Antibody variants against a bacterial DUF433 domain-containing protein

The surface this antibody Fv covers on the bacterial DUF433 domain-containing protein is mostly loop, bordered by stretches of helix, with charged side chains scattered among nonpolar ones.

Target sequence: MAGREGLLRRITVNPAVFQGKPTICGLRIKVENVLALLEQGATVQEILEEYPDLEPDDIRACVAYARCLVANEELSEVRLEATR

Starting Fv: VH: EVQLVESGGGLVQPGGSLRLSCAASGFTFGNFLMNWVRQAPGKGLEWVGEINLKERRGTTHYAESVKGRFTISRDDSKNSLYLQMNSLKTEDTAVYYCARDIVGSPDASETELYEYPWGQGTTVTVSS VL: DIVMTQTPLSLSVTPGQPASISCKSSQSLVKSNGDLYLNWVLQKPGQSPQRLIYELSNRDSGVPDRFSGSGSGTDFTLKISRVEAEDVGVYYCMQDVRRTTFGQGTKLEIK

All structures and outcomes here are computed, and none has been checked by experiment. Binder residues are marked VH or VL and numbered sequentially along each chain. Each candidate is built on and compared with the reference, the best design so far.

The first candidate carries VH L33I in CDR-H1. The starting Fv cannot be placed reliably on the target, so the leucine has no assignable partner. Predicted binding is essentially unchanged. The isoleucine rests against target G26, but the swap is not kept.

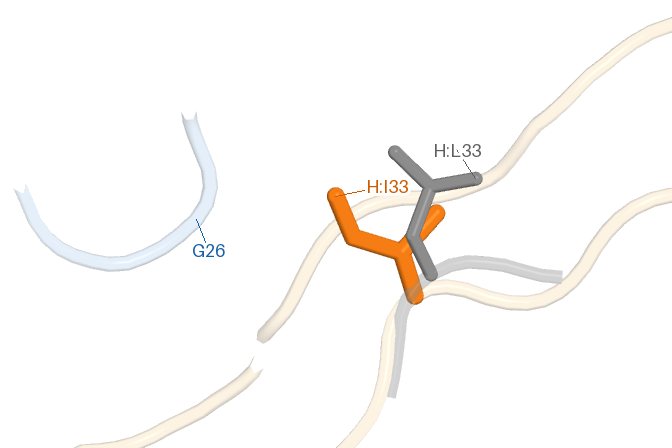
VH L33I beside target G26, with the old side chain gray, the new one orange and the target blue. The close-ups each come from a single predicted structure, whose polar contacts are dashed; the text counts only contacts that most of the models share.

Next, VH D107E in CDR-H3 comes with VL N58D in CDR-L2, again with no trustworthy view of the old contacts. The pair ranks level with the reference. The glutamate finds no lasting partner and the aspartate only grazes target Q19, so neither seems to add much.

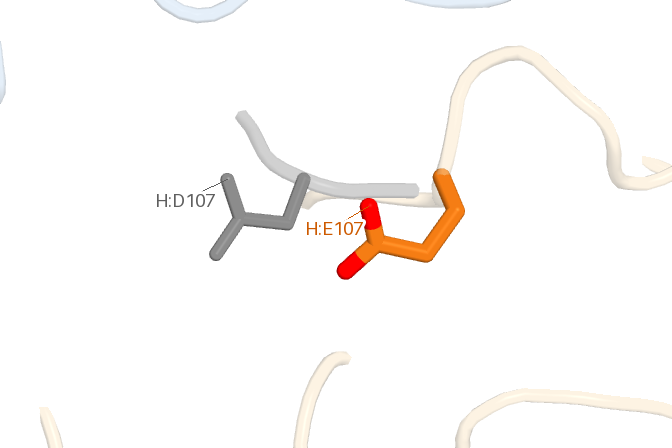
VH D107E, with the old binder overlaid on the new pose and no target residue near enough to draw.

VL N58D is then tried alone, from the same uncertain starting pose. Its predicted effect is neutral. This candidate has no dependable placement either, and the start remains the reference.

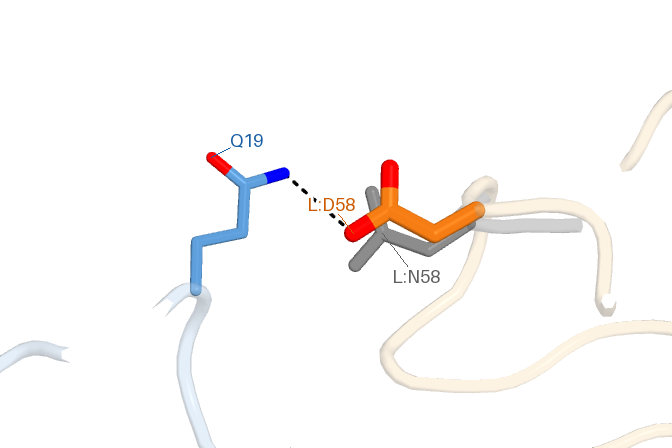
VL N58D near target Q19, with the old binder overlaid on the new pose.

VL K31D reverses a charge in CDR-L1, where the lysine's contacts are undefined. Predicted binding is far stronger, and this becomes the reference. The Fv now has a defined pose, with the aspartate forming a salt bridge to target K30 and a hydrogen bond to target N33. The likely explanation is that repulsion between lysines has given way to attraction.

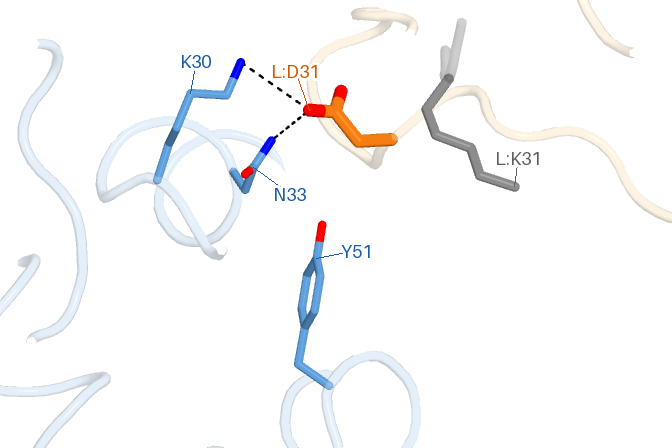
VL K31D with target K30, N33 and Y51.

Another candidate combines VH R56L in CDR-H2 with VH I102L in CDR-H3. The arginine, although near the like charge of target R10, pairs with target D58, bonds to the target D53 backbone and lies along target G26 and L27. The isoleucine covers target A16 and V17 while its backbone bonds to target N14. Together the swaps rank far worse, and the pose becomes unreliable. Leucine cannot replace the arginine's polar interactions, a plausible cause, but altered branching at VH 102 may also contribute.

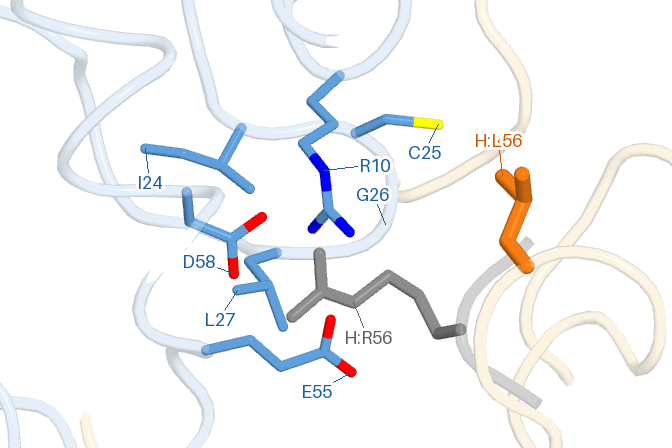
VH R56L, with the variant overlaid on the earlier pose, among target R10, I24, C25, G26, L27, E55 and D58.

VL L36N replaces a CDR-L1 leucine that has no persistent contact with the target. The ranking hardly moves, so the reference stands. The asparagine brushes target F18, and nearby gains and losses may cancel: VL D35 and Y37 pick up contacts while VL D31 and S32 lose hydrogen bonds to target N33.

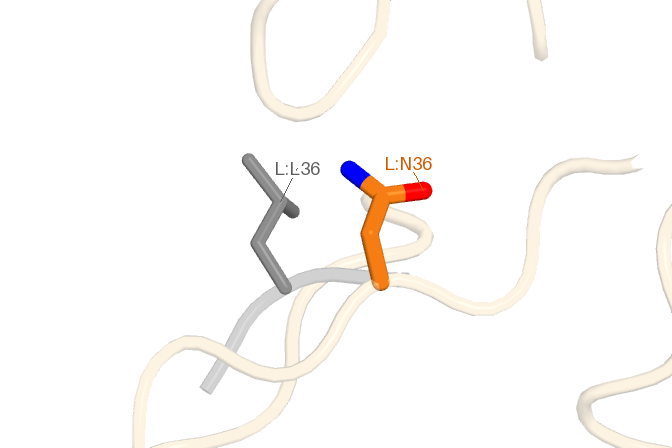
VL L36N, with no target residue near enough to draw.

In CDR-H2, VH L53I alters a leucine that sits against target G26. The swap is predicted to stabilize the complex and is carried forward. The isoleucine only skims target C25 and G26, and VH N52 loses its packing with that glycine, so the contacts do not explain the gain. Branching nearer the backbone may suit the loop's shape.

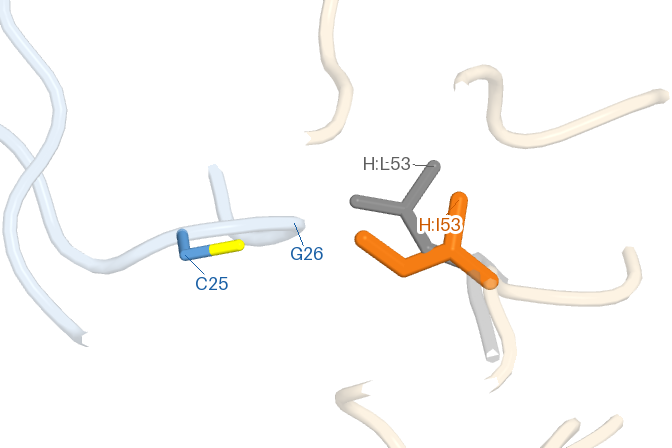
VH L53I beside target C25 and G26.

VL N33S shortens a residue that hydrogen-bonds to target E32 and leans on target E32 and N33. Predicted binding stays about the same, and the swap is set aside. The serine bonds to target K30, E32 and N33, but VL D31 and S32 give up bonds to target N33, perhaps offsetting the benefit.

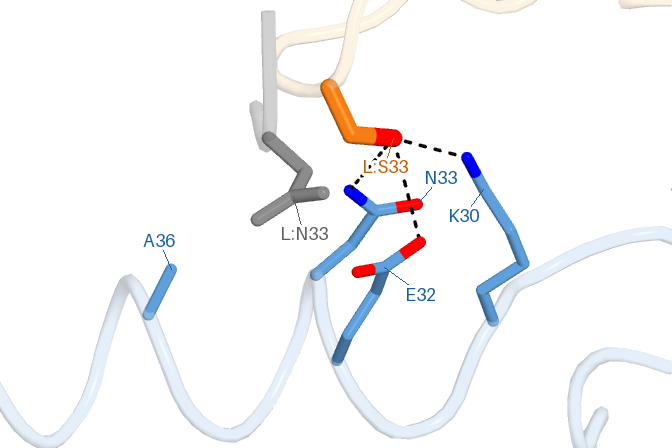
VL N33S with target K30, E32, N33 and A36.

VH Y114T removes a CDR-H3 tyrosine that lies against target A16 and R84 and bonds to the latter's backbone. The candidate ranks alongside the reference and is not retained. Threonine makes no consistent target contact, which suggests that the tyrosine's interactions, partly with a possibly mobile chain end, are worth little.

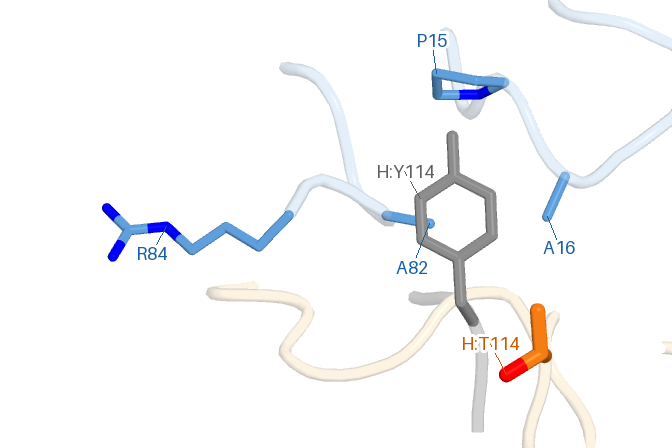
VH Y114T with target P15, A16, A82 and R84.

VL E55M changes a CDR-L2 glutamate that touches target F18 and hydrogen-bonds to its backbone. The predicted effect is strongly negative. Methionine still meets that phenylalanine but lacks the bond, while VL S32 parts from target Y51 and VL Y37 from target K30. The site seems to need a good hydrogen-bond acceptor more than a side chain of similar length.

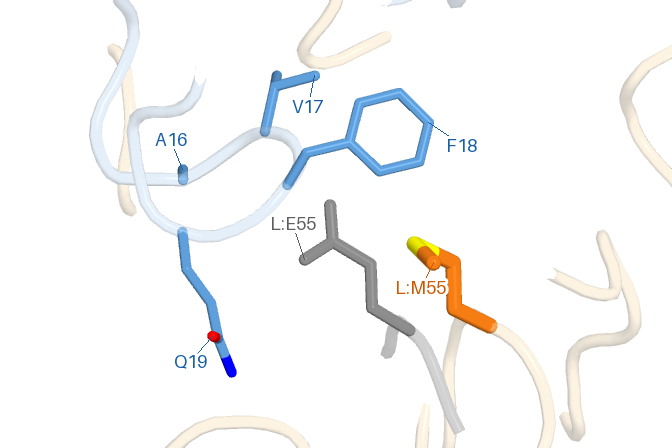
VL E55M with target A16, V17, F18 and Q19.

VH D101T and VL D31S are made together. The VH aspartate, in CDR-H3, forms a salt bridge with target R28, while the VL aspartate engages target K30 and N33. Predicted binding is much weaker. The threonine has no regular partner and the serine scarcely reaches target N33. Losing both charge pairs is the probable cause, despite a new bridge from VL E55 to target R28, though the cost cannot be divided between the swaps.

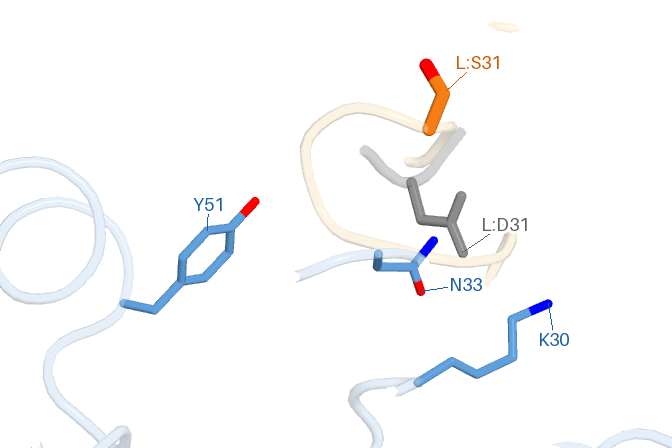
VL D31S with target K30, N33 and Y51.

VH I53Q revisits the isoleucine in light contact with target C25 and G26. It ranks far worse. Glutamine settles against target G26, as leucine did, and VL Y37 loses touch with target K30. Closer contact here brings no apparent reward, and a compact, branched, nonpolar residue may simply support CDR-H2 best.

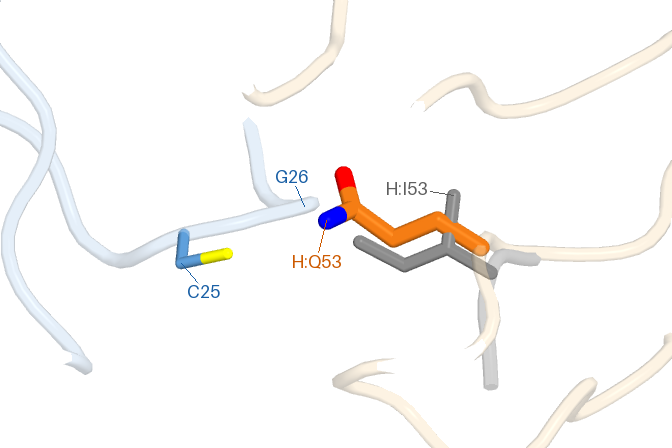
VH I53Q beside target C25 and G26.

VL E55F puts a ring in place of the glutamate that bonds to the target F18 backbone. This is predicted to destabilize the complex severely. The ring contacts target V17 and F18, but the backbone bond is gone and VL S32 loses interactions with target N33, L37 and Y51. As with methionine, nonpolar contact appears a poor substitute for the carboxylate.

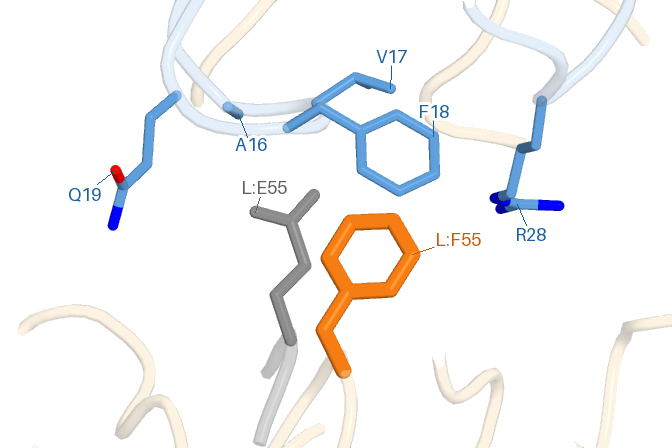
VL E55F with target A16, V17, F18, Q19 and R28.

The next candidate pairs VH E110Y with VL S32L. The CDR-H3 glutamate touches target A82, while the serine hydrogen-bonds to target N33 and Y51 and sits against target L37 and Y51. Predicted binding is weaker. The tyrosine meets target P15 instead, and the leucine keeps only target L37. The serine's lost hydrogen bonds could account for this, although neither swap is tested alone.

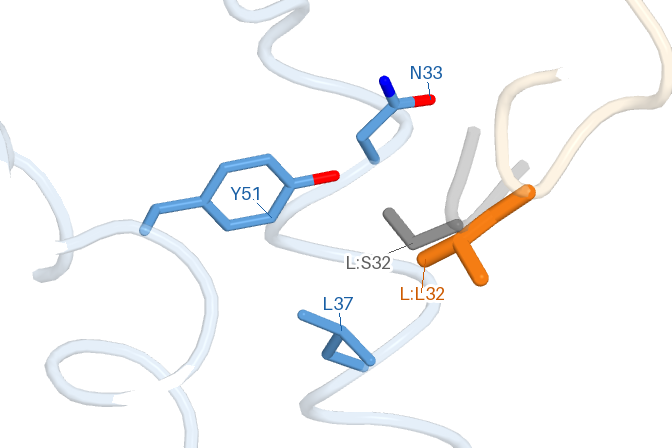
VL S32L with target N33, L37 and Y51.

VL N33S and VL L36N now come together, replacing the asparagine that contacts target E32 and N33 and the leucine with no lasting partner. The predicted effect is positive, and both are kept. The serine bonds to target K30, E32 and N33 while staying snug against target E32, and the new asparagine grazes target F18. VL D35, VH N52 and VH L113 gain packing, whereas VH V103 and VL S32 lose some. Each swap was neutral alone, VL L36N on an earlier reference, so they may cooperate in seating CDR-L1, but the contacts do not clearly show how.

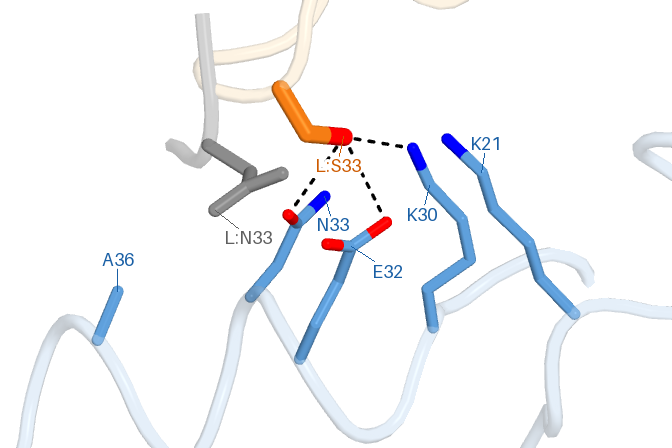
VL N33S with target K21, K30, E32, N33 and A36.

This last candidate is the best of the series. It carries VH L53I with VL K31D, N33S and L36N, ranks far better than the start, and has a confidently modelled interface.

Final Fv: VH: EVQLVESGGGLVQPGGSLRLSCAASGFTFGNFLMNWVRQAPGKGLEWVGEINIKERRGTTHYAESVKGRFTISRDDSKNSLYLQMNSLKTEDTAVYYCARDIVGSPDASETELYEYPWGQGTTVTVSS VL: DIVMTQTPLSLSVTPGQPASISCKSSQSLVDSSGDNYLNWVLQKPGQSPQRLIYELSNRDSGVPDRFSGSGSGTDFTLKISRVEAEDVGVYYCMQDVRRTTFGQGTKLEIK

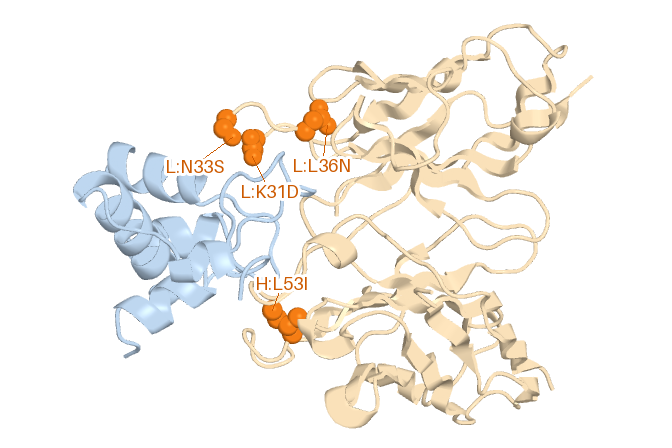
The final complex, with the target pale blue, the binder pale orange and side chains that differ from the start as orange spheres.

For this target, the predictions favor matched charges around a closely fitted loop. Acids at VL 31 and 35 meet target K30, those at VH 101 and VL 96 meet target R28, and those at VH 55 and 107 meet target R9. Arginines at VH 56 and 57 and VL 98 and 99 answer the acidic patch of target D53, E55 and D58, while VH I102, V103 and P106 supply nonpolar contact. Many of these roles rest on the modelled structure alone.

The clearest predicted preferences are aspartate at VL 31, glutamate at VL 55 for the target F18 backbone, and isoleucine at VH 53. Small polar residues suit CDR-L1, with VL S33 and N36 favored as a pair. Paired swaps argue less directly for keeping VH R56, VH D101 and VL S32, whereas the ring at VH 114 looks dispensable. The predictions disfavor a positive charge facing target K30, glutamine at VH 53, and giving up the central salt bridges and hydrogen bonds for hydrophobic bulk.